Redesigning a minibinder for an Ig-like domain-containing protein

The target is an Ig-like domain-containing protein from Pleosporales.

Target sequence: MDSLPAPFAIEIDGSPISKPASDSQDQTHASTGAEPAVFELKNKRLQCDGHVLARALAEDRSFAPKKVWWFKANTAKPIHDVVANKDGDSYQLQFSGAGLMAESGNVYADIMGVNGAKVVLKMQS

Starting binder sequence: GNKEKEEAYRLLLKFLEKRLGVKFSEEEKRLIRRGVFKVMDSKRDPENKMYFLRFVERVKKNPEKITKEEALIFKEDLLDALDQ

The predicted pose of the binder on its target:
Amino acid sequence: MDSLPAPFAIEIDGSPISKPASDSQDQTHASTGAEPAVFELKNKRLQCDGHVLARALAEDRSFAPKKVWWFKANTAKPIHDVVANKDGDSYQLQFSGAGLMAESGNVYADIMGVNGAKVVLKMQS
Amino acid sequence: GNKEKEEAYRLLLKFLEKRLGVKFSEEEKRLIRRGVFKVMDSKRDPENKMYFLRFVERVKKNPEKITKEEALIFKEDLLDALDQ
């Protein structure tokens, strides 16, 4: 699914992904925190407040989790697509085949599937 | 040692062929083996080796829970290790 029908928050192990800072630079590491971002998934772009949440196409070549970044919506940087799959009565996001995780309040894509984070989409309808 | 690395290679090769539904050529098998040995012999990136070994443990314990997409990502990252 390239789009979802309603806005949502994302919680990783019970902590919501925080909205981007209003003055954030392009390609800023996403974090969890007290001010939940409200996302929309439209045409494989996970959008919030003039930003998109994504993996960069330019990543280090390793088996380690990959940073998940805020980009400005008009970014010229190549980024990975985000898609959703149905998971029972809810959805699961995939960042080019990877689920999300958090470590020390920072958001990553768990490319080797070894973290086991509980990711919940809180749909706002 | 070499025995541990050879066991990892054989386990991963069998798993990848089954999960991806392919038969690797002899050249592809050589590249996969070289990638496994290079990662396991690495001394400069212990974190990367740790995540590699954790994936090997998933293959040993619950191979059916590893998606085709995860297996493909793993194979590509393994081959990319040869370029480093």
């Amino acid at each position: 699914m390239d789009s979802l029908p309603a806005p949502f928050a994302i919680e990783i192990d019970g902590s919501p992904i925080s909205k981007p800072a209003s003055d954030s630079q392009d390609q800023t590491h996403a974090s969890t925190g007290a001010e939940p971002a409200v996302f929309e998934l439209k045409n494989k772009r996970l959008q919030c407040d003039g930003h998109v949440l994504a993996r960069a196409l330019a990543e280090d070549r390793s088996f380690a989790p990959k940073k998940v970044w805020w980009f400005k919506a008009n970014t010229a940087k190549p980024i990975h697509d985000v898609v959703a799959n149905k998971d029972g009565d809810s959805y699961q996001l995939q960042f080019s085949g990877a689920g999300l995780m958090a470590e020390s309040g920072n958001v990553y894509a768990d490319i080797m599937g070894v973290n086991g984070a509980k990711v919940v989409l809180k749909m706002q309808s | 040692g070499n025995k541990e690395k050879e066991e990892a290679y054989r386990l991963l090769l069998k798993f990848l062929e089954k999960r991806l539904g392919v038969k690797f050529s002899e050249e592809e098998k050589r590249l996969i083996r070289r990638g496994v040995f290079k990662v396991m012999d690495s001394k400069r990136d212990p974190e990367n080796k740790m995540y590699f070994l954790r994936f090997v443990e998933r293959v040993k314990k619950n191979p059916e829970k590893i998606t085709k997409e995860e297996a493909l990502i793993f194979k590509e990252d393994l081959l990319d290790a040869l370029d480093q």

All structures and shifts in binding described here are computed predictions, not laboratory observations.

The first design, L16F/E47S/D83N, ranks far lower than the start. In the starting binder, D83 on helix 4 forms a salt bridge with target R61, while L16 and E47 make no lasting target contact. Neutral asparagine cannot keep that charge pairing, which may matter, but the variant has no reliable predicted placement and the changes cannot be judged separately.

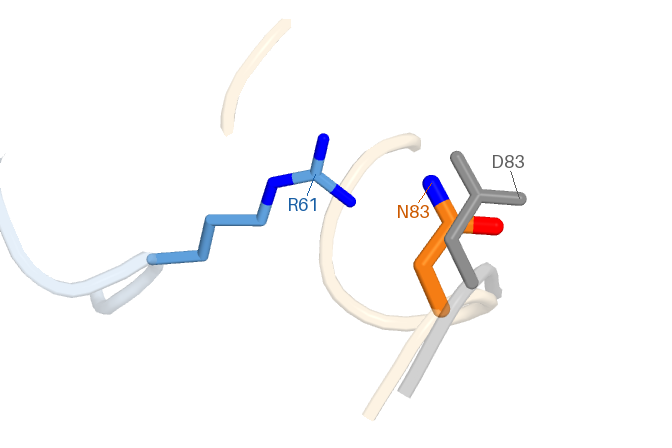
D83N overlaid on the earlier design's pose beside target R61, with the old side chain in gray, the new one in orange and the target in blue. These views use one predicted model apiece and draw its polar contacts as dashes; some don't hold up in repeat predictions, and the text doesn't count them.

I73T ranks higher and becomes the current lead. On helix 4, isoleucine rests against target G97, whereas the smaller, more polar threonine meets target M112. It may simply fit better beside the methionine.

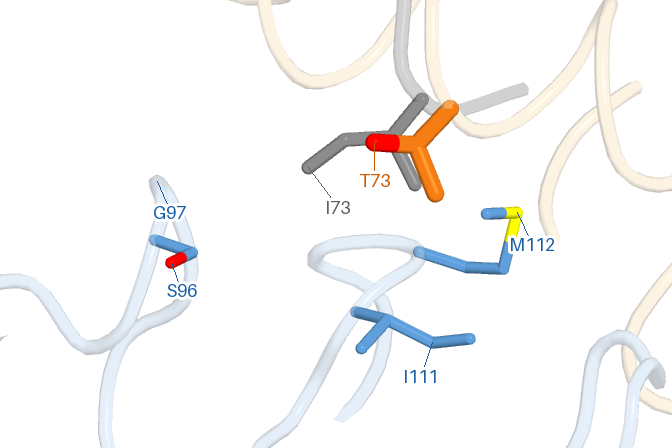
I73T with target S96, G97, I111 and M112.

With Y51E/F55Y/D80F, the binder is predicted to bind far more weakly than the current lead, and its position becomes uncertain. In the lead, Y51 on helix 3 lies against target F63, A64, P65 and V114, nearby F55 touches target M112, and D80 pairs with target R61. Putting a charge on a nonpolar patch and removing a salt bridge could both be costly.

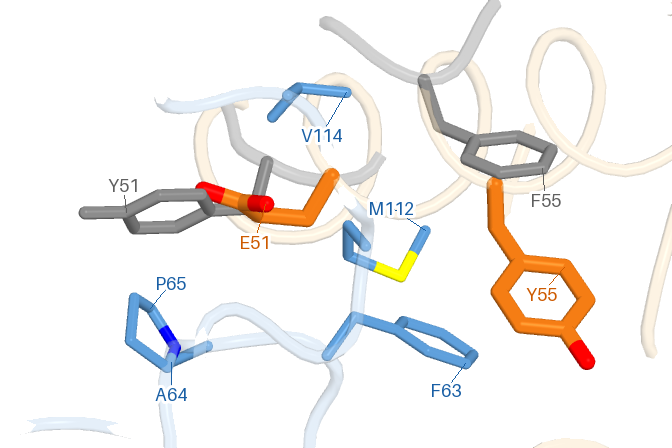
Y51E/F55Y with target F63, A64, P65, M112 and V114.

F74V, on helix 4, ranks far lower. Valine still reaches target F63 and M112, as phenylalanine does, but probably fills the space between them less completely. Binder R54 also loses its hydrogen bond to the backbone of target V114, though binder N48 gains contact with target F63.

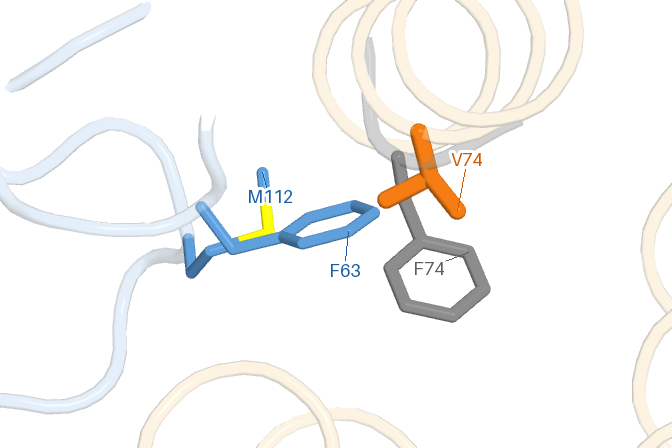
F74V with target F63 and M112.

Y51K is predicted to bind far more weakly. Lysine replaces the ring that covers target F63, A64, P65 and V114, and no dependable complex emerges. Because this change comes alone, it suggests that the patch suits a broad aromatic surface better than a flexible, charged chain, which also fits the earlier glutamate result.

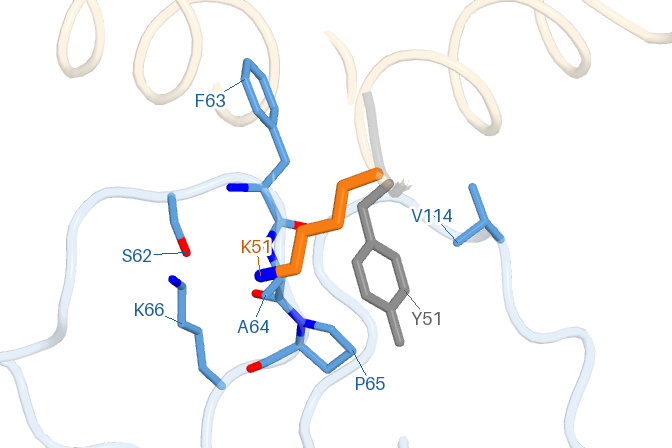
Y51K overlaid on the earlier design's pose, with target S62 through K66 and V114.

The pair E69D/E70F ranks far lower. On helix 4, the shorter D69 gives up the contact E69 has with target G97. F70 settles against target I111 and G113, which E70 only grazes. The added nonpolar contact is evidently not enough, though either change could be responsible for the drop.

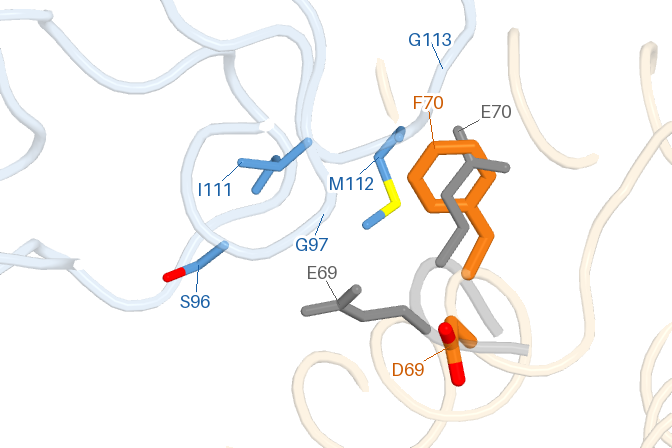
E69D/E70F with target S96, G97, I111, M112 and G113.

K43H/D80W is predicted to bind more tightly, and both changes join T73 in the current lead. Binder position 43 lies in a loop and has no regular target contact before or after. W80 still leans on target R61 but cannot form aspartate's salt bridge. Binder D77 now pairs with that arginine and touches target S62, while binder Q84 loses its hydrogen bond to the arginine's backbone. The gain may come from this rearrangement, though neither change is tested alone.

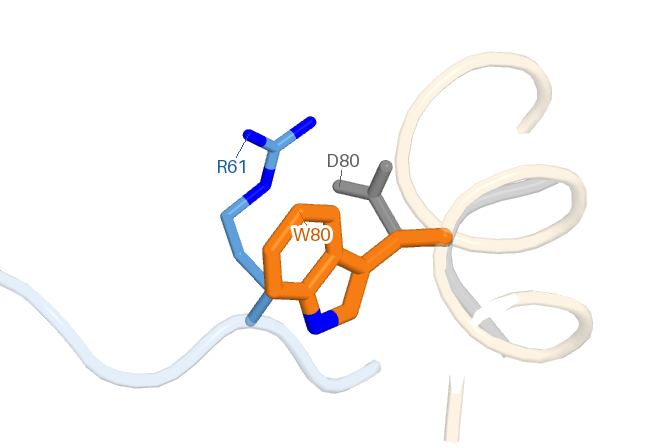
D80W with target R61.

F52W/E69L ranks far lower. In the current lead, F52 on helix 3 sits against target F63, and E69 meets target G97. Tryptophan might crowd the first site, and leucine removes a charge at the second, but the variant cannot be placed reliably enough to tell what matters.

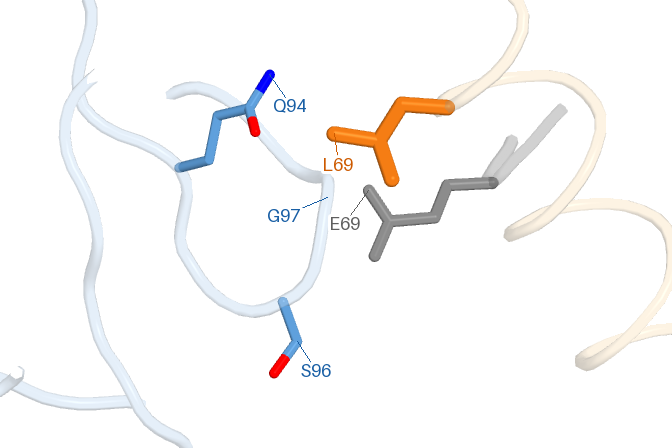
E69L with target Q94, S96 and G97.

Next, V39I/W80D ranks lower. On helix 2, isoleucine touches target F63 just as valine does. Restoring D80 brings back its salt bridge and binder Q84's hydrogen bond, both with target R61, while binder D77 loses its bridge to that arginine and its contact with target S62. Either this reversal or the extra bulk at 39 could explain the decline.

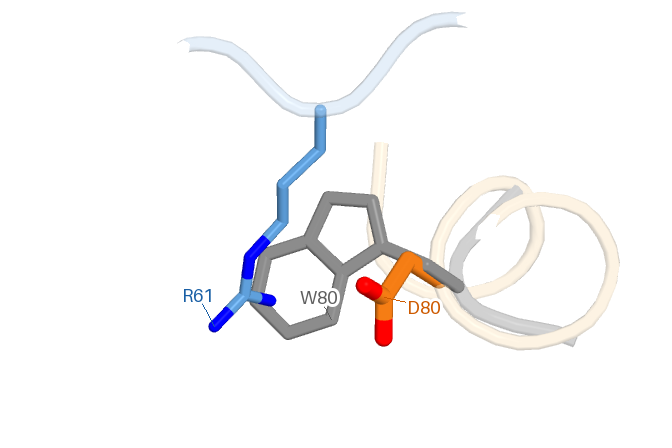
W80D with target R61.

E47V/D77Y/W80D ranks higher, so the current lead now carries H43, V47, T73 and Y77, with the original D80. On helix 4, Y77 gives up aspartate's salt bridge and its contact with target S62, spreading instead across target R61, F63 and I111. D80 resumes pairing with target R61, V47 on helix 3 just brushes target A64, and binder N48 picks up target S62. Broader packing with the charge pairing preserved is a plausible benefit, but no single change can take the credit.

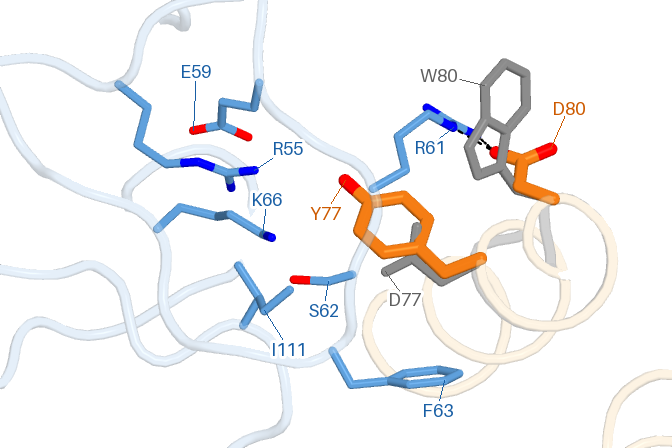
D77Y/W80D with target R55, E59, R61, S62, F63, K66 and I111.

F55Y/T73W is predicted to bind far more weakly. Y55 keeps phenylalanine's contact with target M112 and adds target V114, while binder R54 loses its hydrogen bond to that valine's backbone. W73 trades threonine's contact with target M112 for target S96, G97, A98 and I111. Both side chains touch more residues, yet their bulk may disturb the fit around them.

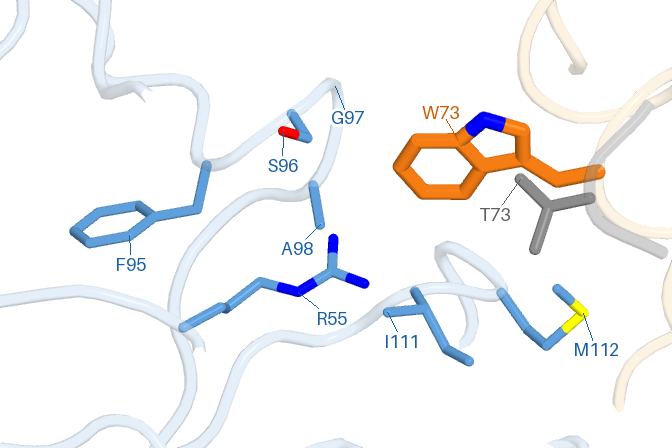
T73W with target R55, F95 through A98, I111 and M112.

K3R/V47I/Y77R ranks about level with the current lead, which stays in place. Binder position 3 remains out of steady contact, and I47 skims target A64 as valine does. R77 keeps tyrosine's contacts with target R61 and F63 but loses target I111, and it adds a salt bridge to target E59 and a hydrogen bond to the backbone of target D60. It also sits near the positive charges of target R55 and K66, so repulsion may offset the new bonds.

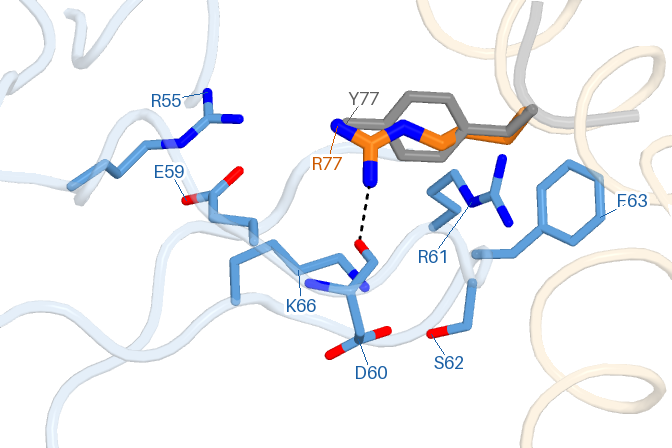
Y77R with target R55, E59 through F63, and K66.

With E76D/Y77E, predicted binding is essentially unchanged, and neither change is kept. On helix 4, position 76 swaps a salt bridge with target R61 for a hydrogen bond from its own backbone. E77 still touches target R61 and F63, forms a salt bridge with that arginine and hydrogen bonds to the backbone of target S62. It lets go of target I111, which binder T73 picks up. These exchanges seem to balance out.

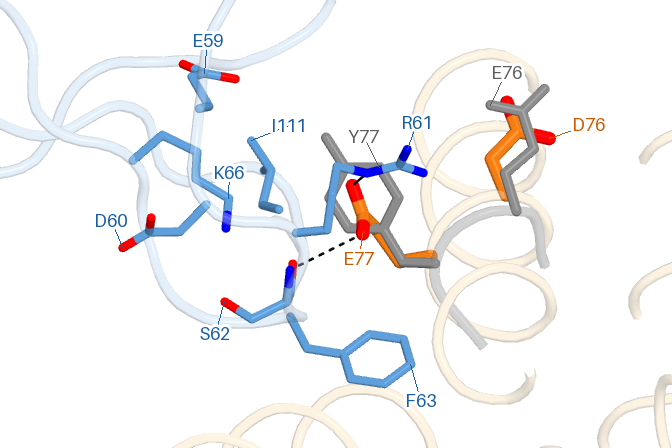
E76D/Y77E with target E59 through F63, K66 and I111.

R10E ranks about the same and is not carried forward. Neither side chain at this helix 1 position makes lasting contact with the target, which probably explains why reversing the charge matters so little. Binder E76 gains some packing against target R61, to no evident benefit.

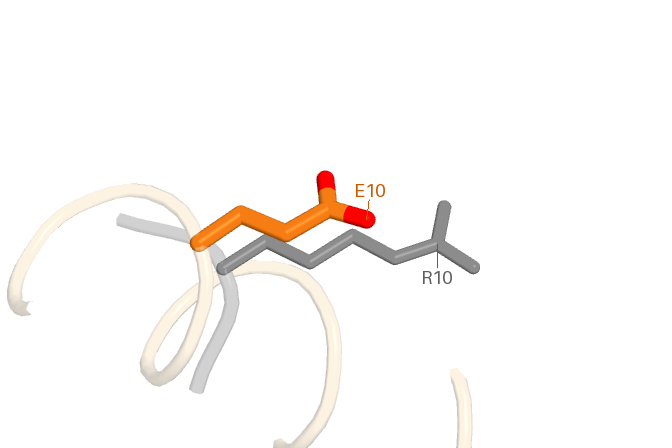
R10E, with no target residue near enough to be drawn.

N48W/R54I/F55Y, all on helix 3, ranks far lower. In the current lead, N48 touches target S62 and hydrogen bonds to the backbone of target F63, R54 bonds to the backbone of target V114, and F55 rests on target M112. Isoleucine's side chain cannot make such a bond, and tryptophan is unlikely to fit where asparagine does. No trustworthy placement emerges, so the cause stays open.

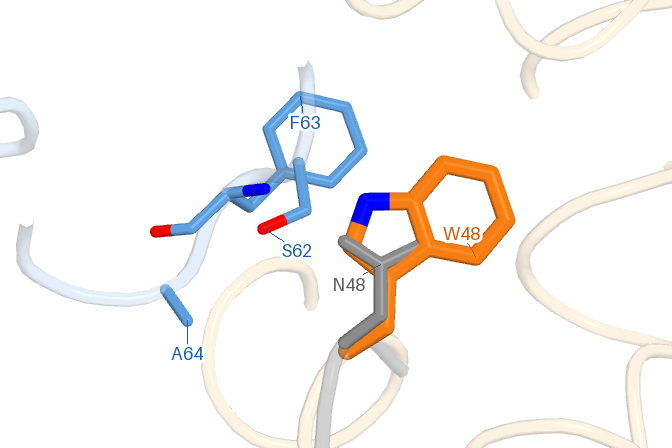
N48W with target S62, F63 and A64.

A design carrying R58D/E76D/L78G is predicted to bind far more weakly. R58 on helix 3 hydrogen bonds to the backbone of target M112 and G113 and lies against target G113 and V114, which the short, acidic D58 hardly reaches. D76 loses the salt bridge with target R61. G78 keeps almost none of leucine's contact with target F63, and binder V39 and Y77 lose that ring too. Glycine may also loosen helix 4. New contacts elsewhere, including a hydrogen bond from Y77 to target E59, apparently cannot compensate.

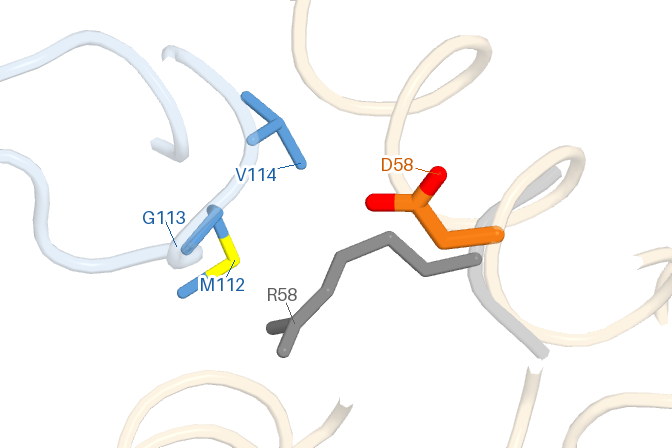
R58D with target M112, G113 and V114.

R58W/E70L ranks far lower. W58 lies against target M112 and G113 without arginine's hydrogen bonds, while L70 turns glutamate's glancing contacts into packing with target G97, A98 and I111. Binder T67 and E69 gain contacts with target G97 and S96, respectively, but binder R54 loses its bond to target V114 and T73 leaves target M112. The new contacts may be a poor exchange for the lost backbone hydrogen bonds.

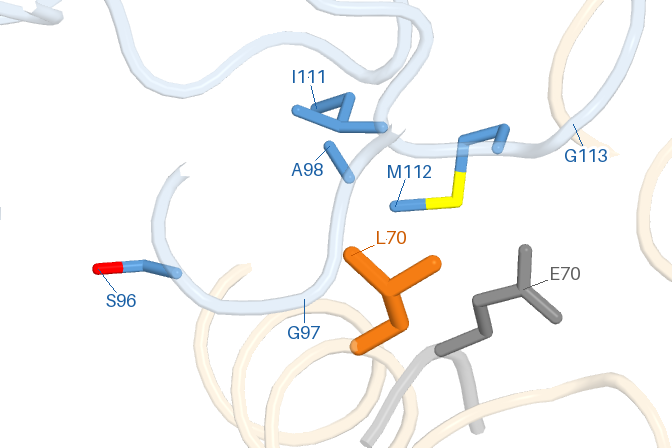
E70L with target S96, G97, A98, I111, M112 and G113.

The best design overall is K43H/E47V/I73T/D77Y. It ranks far higher than the start, and its interface is predicted with confidence.

Final binder sequence: GNKEKEEAYRLLLKFLEKRLGVKFSEEEKRLIRRGVFKVMDSHRDPVNKMYFLRFVERVKKNPEKITKEEALTFKEYLLDALDQ

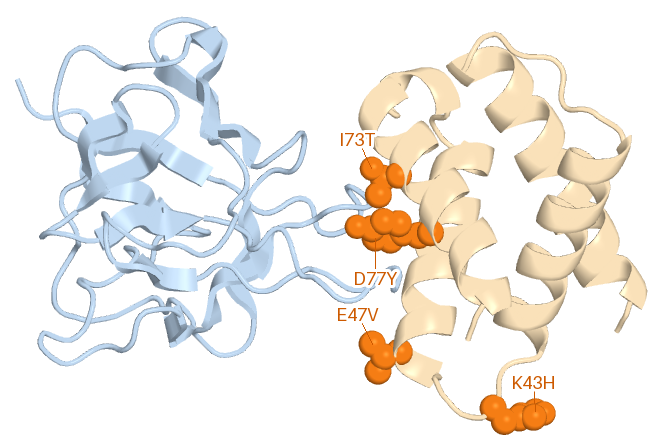
The final complex, with the target in pale blue, the binder in pale orange and the side chains of K43H/E47V/I73T/D77Y as orange spheres.

The predictions favor a binder that surrounds target F63 and covers target M112 and V114 with well-fitted nonpolar side chains. The clearest evidence is for aromatic rings at binder Y51 and F74, where lysine and valine, respectively, each rank far lower on their own. Binder V39, F52, F55 and L78 complete this surface, and threonine is preferred to isoleucine at 73. Binder N48, R54 and R58 supply hydrogen bonds to the target backbone and look worth keeping, although they are only ever replaced alongside other changes.

Near target R61, the best design uses acidic E76 and D80 for salt bridges and Y77 for packing. This region appears more adaptable, since designs with arginine or glutamate at 77 rank about as well, and the preference at 80 seems to depend on its neighbours. The predictions argue against a charge at 51 or a small side chain at 74. Less certainly, because the changes come in groups, they also argue against tyrosine at 55, tryptophan at 52 or 73, glycine at 78, replacing E69, and large nonpolar side chains at 70, even when these add contacts.